Side-chain replacements in a minibinder against a phage terminase small subunit

The target, a P27 family phage terminase small subunit from an unclassified Pseudarthrobacter, had this sequence: MTKVRAPSGLNARGKAFWALITEGFELDSAELEVLKEACRTLDEIDALKAAADEHGPMVKGSTGQLVVNPALLEVRQARAAFERMVKALALPSEDDEHQTAAERSISEDASKAAQARWGKRASGG

The starting design, a 63-residue minibinder, had this sequence: SRSRARRRRAREFLLRIFANPELFEALIEIFGSPEAIIKQFFPGVDEEEVKELIEIAREYLSQ

Modelled complex:
């Protein structure tokens, strides 16, 4: 029975997402690495938003001209990356029409085990 | 039976998100709505159940 440790260097938002996912799902090593990157991306989004809020939507370029704050562009890209990472996590699904019968049967067994463990704390058990 | 257990898990997951305003705001900004968040993590929950779960969570948080 191995507890899943949060990676070092996460801020509050990354830690909260780590806890949400690891308490709700059982992840293998590869999925945990994807989750780690997703959590770090949430913290990066926070830092980029803070920079954008501090300086506003327009900032001075190298010649003094007003340009769009680059942090706003990075936030959009980081959000898209986070969404892709969350989609790449192999979270349980009961209705995948593309699986073989054997793969579907294995997936259902894993889903049942995860569901039994997943709700334990929320039910007060 | 199985649908009911899945709905309970989705409700509990949603409540954990709502109880954490920092996380709630971040996920909303990325996925667009609480409905989108639920569908990302629980694709088997139909549209009617998603709306019902969201209303329950909103009422819980407004107390």
């Amino acid at each position: 029975m191995t507890k899943v440790r949060a990676p070092s260097g996460l801020n509050a938002r990354g830690k909260a997402f780590w806890a949400l996912i690891t308490e709700g799902f059982e992840l293998d090593s590869a999925e945990l690495e994807v989750l780690k990157e997703a959590c770090r991306t949430l913290d990066e989004i926070d830092a980029l938003k803070a920079a954008a809020d501090e300086h506003g939507p327009m900032v001075k370029g190298s010649t003094g001209q007003l340009v769009v704050n680059p942090a706003l562009l990075e936030v959009r890209q980081a959000r898209a990356a986070f969404e892709r990472m969350v989609k790449a996590l192999a979270l349980p699904s009961e209705d995948d029409e593309h699986q073989t019968a054997a793969e579907r049967s294995i997936s259902e067994d894993a889903s049942k085990a995860a569901q039994a463990r997943w709700g334990k704390r929320a039910s007060g058990g | 039976s199985r649908s009911r257990a899945r709905r309970r898990r989705a409700r509990e997951f949603l409540l954990r998100i709502f109880a954490n305003p920092e996380l709630f705001e971040a996920l909303i900004e990325i996925f667009g709505s609480p409905e989108a968040i639920i569908k990302q993590f629980f694709p088997g929950v139909d549209e009617e159940e998603v709306k019902e779960l969201i209303e329950i969570a909103r009422e819980y948080l407004s107390q």

The target site was mostly helical, with a hydrophobic patch (Phe17, Leu20, Ile21, Phe25, Phe82, Val86) and charged residues including Arg13, Glu23, Lys49 and Arg79. The binder met it with three helices. All structures and binding outcomes here were computed, and none was measured. Each variant was made from the current lead, the best design up to that point, and compared with it.

1. With R2P/A5E, the binder was predicted to grip the target better. Neither position, both early in helix 1, made steady target contact before or after, so the contacts did not explain the gain, although the pose shifted. Proline and glutamate often suit the start of a helix, which may have helped. Both replacements were carried forward.

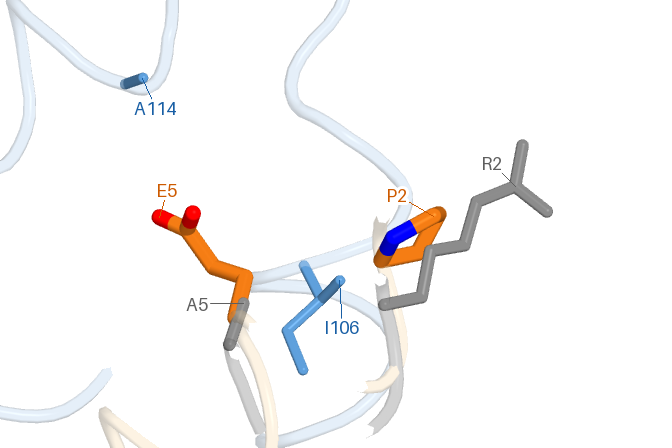
R2P/A5E with target Ile106 and Ala114, the old binder laid onto the new pose; old side chains are gray, new ones orange and target residues blue. Each close-up shows one of several predicted models, with close polar atoms joined by dashes; only those that persist from model to model count as bonds in the text.

2. The P43S replacement compromised predicted affinity. Binder Pro43, in the loop after helix 3, had no steady target contact, while serine just grazed target Ser93 in a shifted pose. Proline restricts the backbone, so it may have been holding the loop in a useful shape. The lead kept it.

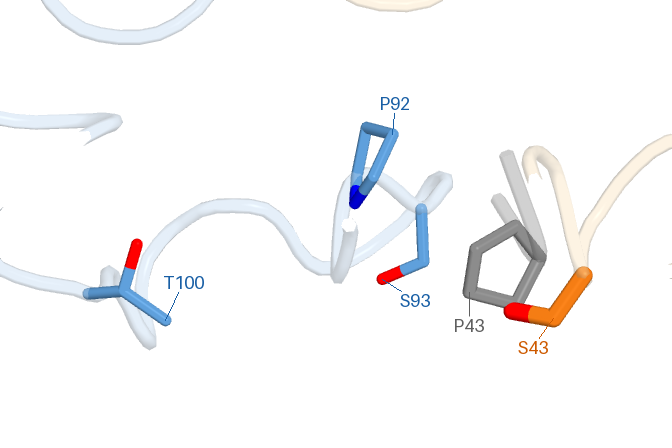
P43S with target Pro92, Ser93 and Thr100.

3. The R9F/F13V variant was modelled to bind less tightly than the current lead and was dropped. In helix 1, binder Arg9 had rested against target Ile106, and Phe13 against target Leu20, Ile21 and Phe25. The variant could not be placed on the target with confidence. Valine plausibly covered too little of that hydrophobic surface, but the two replacements were not tested apart.

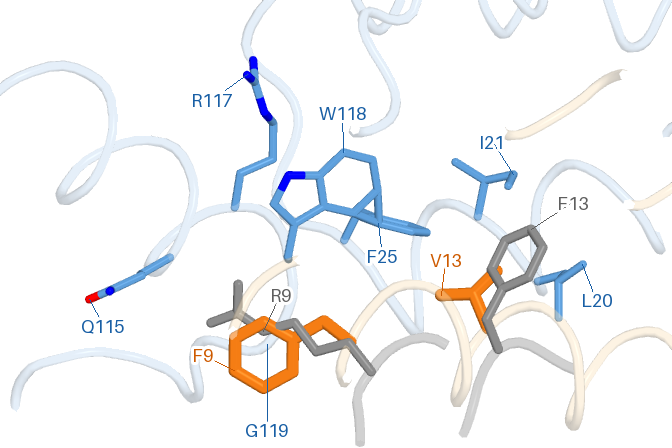
R9F/F13V with target residues including Leu20, Ile21, Phe25 and Trp118.

4. P43V yielded a looser binder in the prediction and was set aside. Valine only brushed target Glu94, and the pose moved. Binder Phe31 lost target Val86, Phe41 lost target Ile21, and Glu29 traded its salt bridge with target Arg79 for a backbone hydrogen bond. Polar and hydrophobic replacements had now both fared worse here, supporting a structural role for proline.

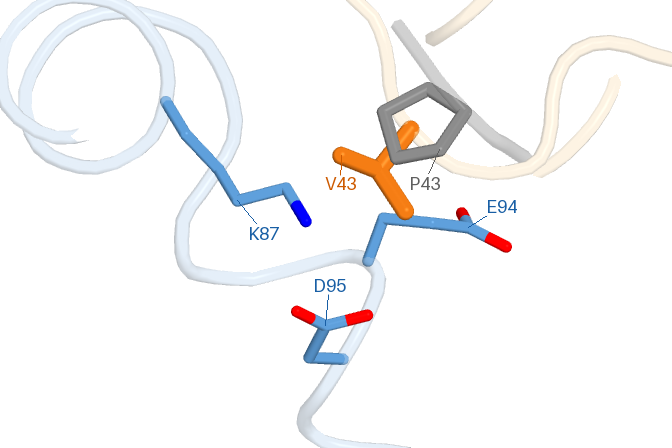
P43V with target Lys87, Glu94 and Asp95, the old binder laid onto the new pose.

5. With A26E, the computed grip on the target improved. Binder Ala26, in helix 2, had lain against target Arg13. The longer glutamate reached target Ile45 and formed salt bridges with target Lys49 and Arg79. Binder Glu29 gave up its own bridge to Lys49, while Glu22 gained one to target Arg13. Placing an acid between two basic side chains probably accounted for the gain, and this variant became the current lead.

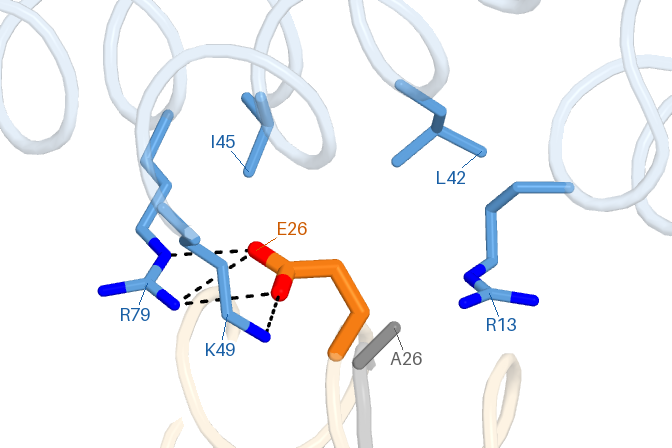
A26E with target Arg13, Ile45, Lys49 and Arg79.

6. The R16Q/L27F/E29P combination severely compromised predicted affinity and was discarded. Binder Gln16, in helix 1, lacked arginine's salt bridge to target Glu23, and Pro29 lacked glutamate's bridge to target Arg79. Binder Phe27 added target Phe17 to its contact with Phe82, but the pose shifted and binder Glu22 lost its bridge to target Arg13. Proline, having no backbone NH, may also have distorted helix 2. No single replacement could be blamed.

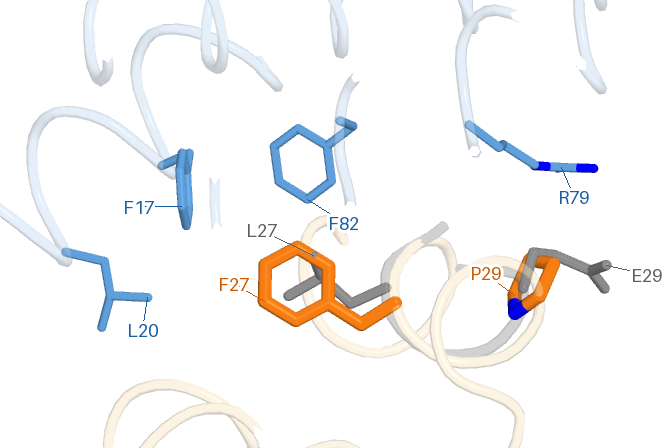
L27F/E29P with target Phe17, Leu20, Arg79 and Phe82.

7. The E29R variant was expected to bind about as tightly as the current lead, which kept glutamate. The new arginine still lay against target Arg79, but replaced a salt bridge with positive charge close to both Arg79 and target Lys49. Tolerance of a full charge reversal suggested that the bridge from position 29 contributed little.

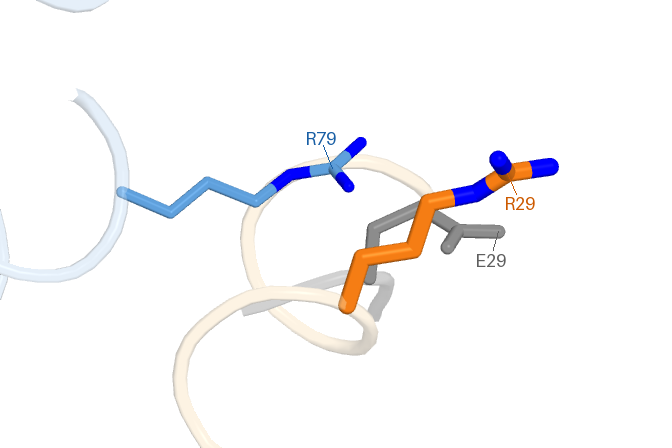
E29R with target Arg79.

8. I30W/F42E yielded a far looser binder in the model and was not kept. Binder Ile30, in helix 2, had fitted against target Arg79, Phe82 and Glu83, and loop residue Phe42 against target Phe25. No reliable pose emerged for the variant. Tryptophan may have been too bulky, glutamate may have been a poor partner for an aromatic ring, or both.

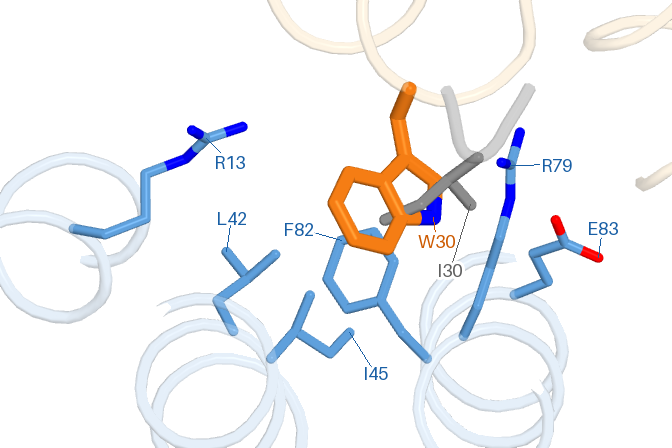
I30W with target residues including Arg79, Phe82 and Glu83.

9. With E26D/E29N, the predicted grip was about the same, and the lead stood. In a shifted pose, the shorter binder Asp26 kept the bridge to target Lys49, exchanged target Arg79 for Arg13 and touched target Leu42, but came near the like charge of target Asp46. Binder Asn29 stayed against Arg79 without a bridge. The cluster of basic residues apparently offered an acid at position 26 more than one way to pair.

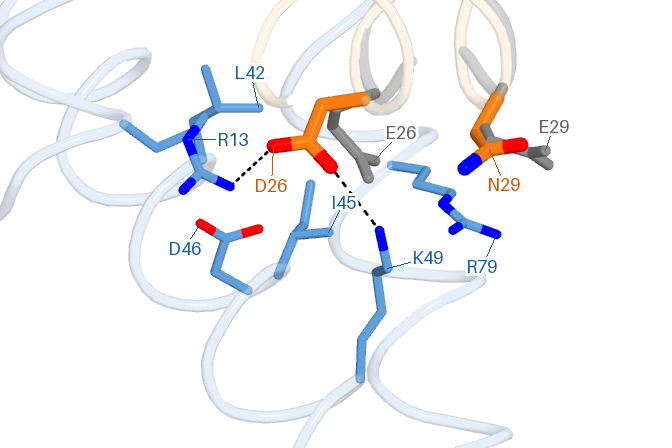
E26D/E29N with target Arg13, Asp46, Lys49 and Arg79.

10. The L14F/I17L/I30T combination boosted predicted affinity. In helix 1, binder position 14 made no steady target contact either way, and Leu17 met target Leu20 as isoleucine had. The smaller, more polar Thr30 kept target Phe82 and Glu83 but let go of Arg79. As the pose shifted, binder Arg16 lost its packing against target Leu20, and Phe31 lost target Phe82. These contacts did not account for the improvement, and all three replacements entered the lead together.

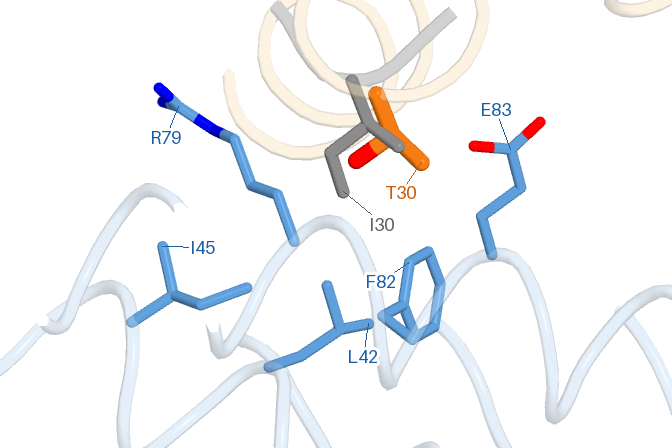
I30T with target residues including Arg79, Phe82 and Glu83.

11. The F24L/E29R variant was computed to bind less tightly than the current lead and was dropped. Binder position 24, in helix 2, had no steady target contact with either side chain. Arg29 again put like charge beside target Arg79, and the pose moved. Since E29R alone had been neutral, leucine may have weakened the binder's internal packing, but the lead had changed since that test, leaving the cause uncertain.

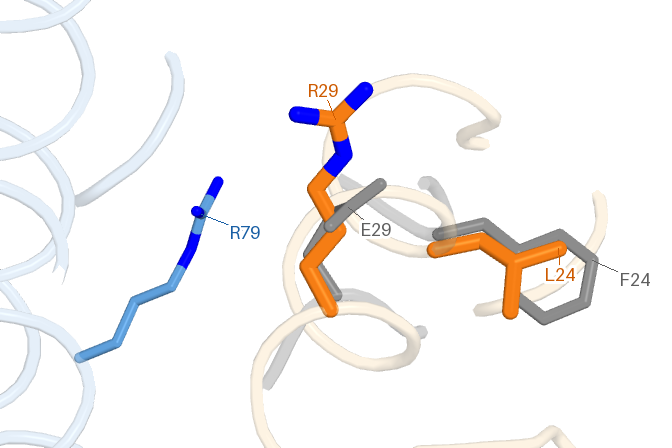
F24L/E29R with target Arg79.

12. E26D/L27F yielded a much looser binder in the prediction and was discarded. Binder Asp26 bridged to target Arg13 and Arg79 but no longer to Lys49. Binder Phe27 touched target Leu20 as well as Phe17 and Phe82, while binder Phe41 lost target Phe17. Aspartate had been tolerated in variant 9, and both variants containing L27F fared far worse. This hinted that the larger ring crowded the interface, although it was never tested alone.

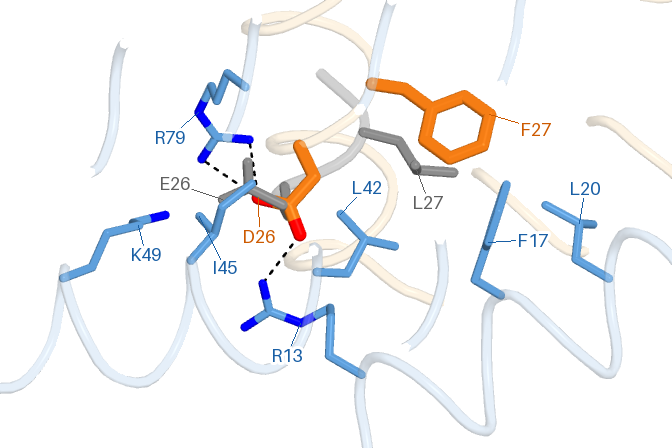
E26D/L27F with target residues including Arg13, Phe17, Leu20, Lys49, Arg79 and Phe82.

13. With L27V, the modelled grip was far worse, so leucine stayed. Binder Leu27 had reached from helix 2 to target Phe17 and Phe82, whereas valine made no steady target contact. Binder Phe41 also lost Phe17, and a new contact between Glu26 and target Ile45 did not compensate. Valine, just one carbon smaller, was probably too short to reach the two rings, and its branching near the backbone also suits helices less well.

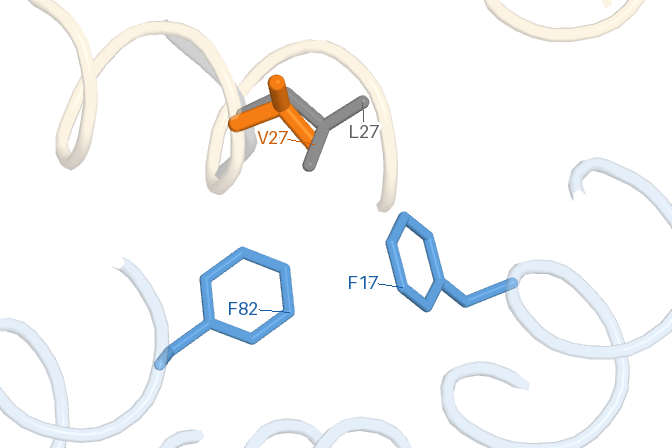
L27V with target Phe17 and Phe82.

14. The E22D replacement spared predicted affinity and was not adopted. Binder Glu22, near the start of helix 2, had formed a salt bridge with target Arg13, which the shorter aspartate scarcely reached in a shifted pose. That bridge seemed dispensable, perhaps because water competes well for charges at an interface's edge.

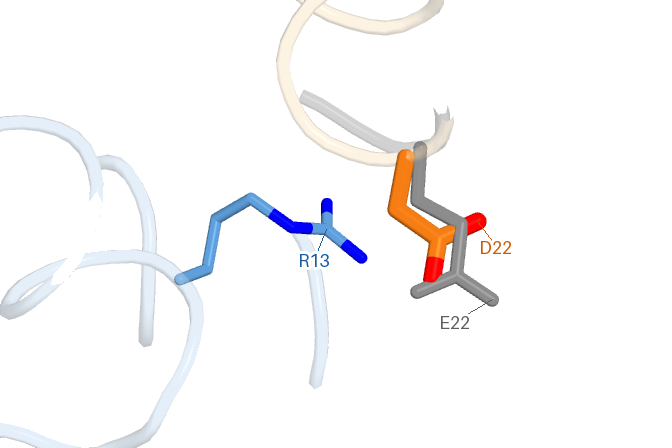
E22D with target Arg13.

15. The E26L/Q40L variant was predicted to bind less tightly than the current lead and was set aside. Binder Leu26 lay against target Arg13, Leu42, Asp46 and Lys49 but could form neither of glutamate's salt bridges, and binder Glu29 lost its bridge to target Arg79 as the pose moved. In helix 3, binder Leu40 added target Glu83 to its contacts with Val86 and Lys87. Both leucines sat among charged groups they could not pair with, so either may have contributed.

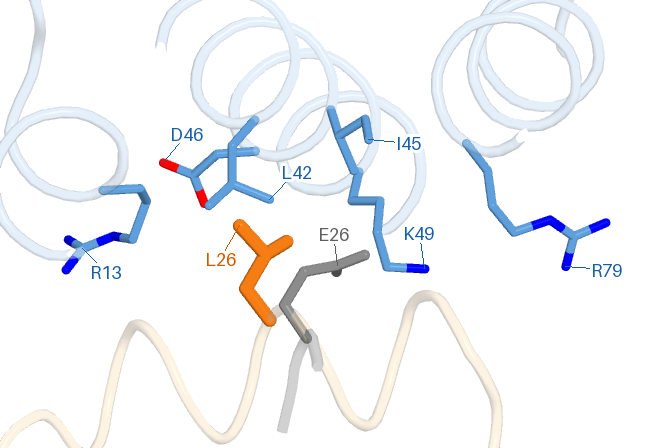
E26L with target residues including Arg13, Asp46, Lys49 and Arg79.

16. F31Y yielded a binder computed to be equivalent to the current lead, which kept phenylalanine. At the end of helix 2, tyrosine retained target Glu83 but lost Val86. Binder Thr30 lost target Glu83 and Gln40 lost target Lys87, while Arg6 gained a salt bridge to target Asp95. The added hydroxyl was apparently accommodated, perhaps through these small trades.

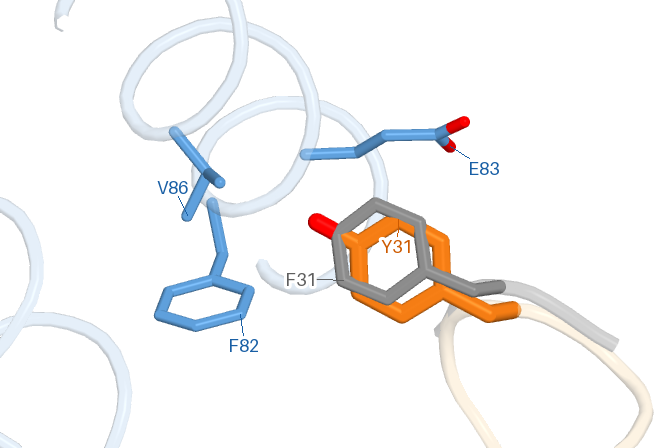
F31Y with target Phe82, Glu83 and Val86.

The best design overall was variant 10, carrying R2P/A5E/L14F/I17L/A26E/I30T. It was predicted to bind far better than the starting design, with a confidently modelled interface.

Its sequence was: SPSRERRRRAREFFLRLFANPELFEELIETFGSPEAIIKQFFPGVDEEEVKELIEIAREYLSQ

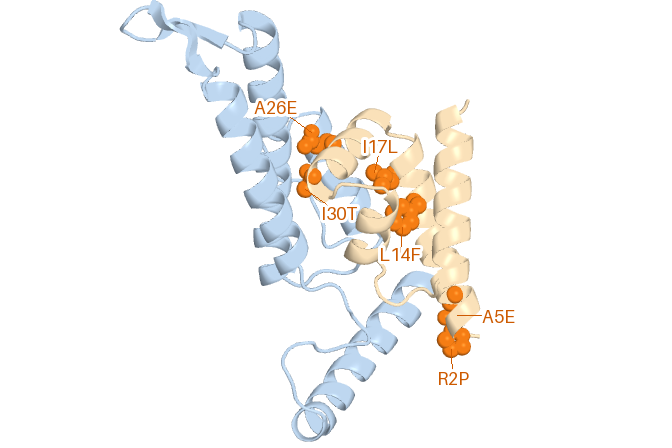
The whole final complex, with the target pale blue, the binder pale orange and side chains that differ from the start as orange spheres.

The predictions favored hydrophobic side chains of matching size over the target's nonpolar patch. The clearest case was binder Leu27, against target Phe17 and Phe82. Around it, binder Phe13, Leu17, Leu23, Phe41 and Phe42 covered target Phe17, Leu20, Ile21, Phe25 and Val86, although none was changed alone. They also favored an acid at binder position 26, facing target Lys49 and Arg79, and proline at loop position 43. A modest side chain suited position 30, either phenylalanine or tyrosine served at 31, and the salt bridges from 22 and 29 appeared optional.

The predictions argued against shortening Leu27 or replacing Pro43. On the weaker evidence of combined replacements, they also argued against large rings at 27 or 30, leucine at 26, proline within helix 2 and loss of the aromatic side chains at 13 and 42.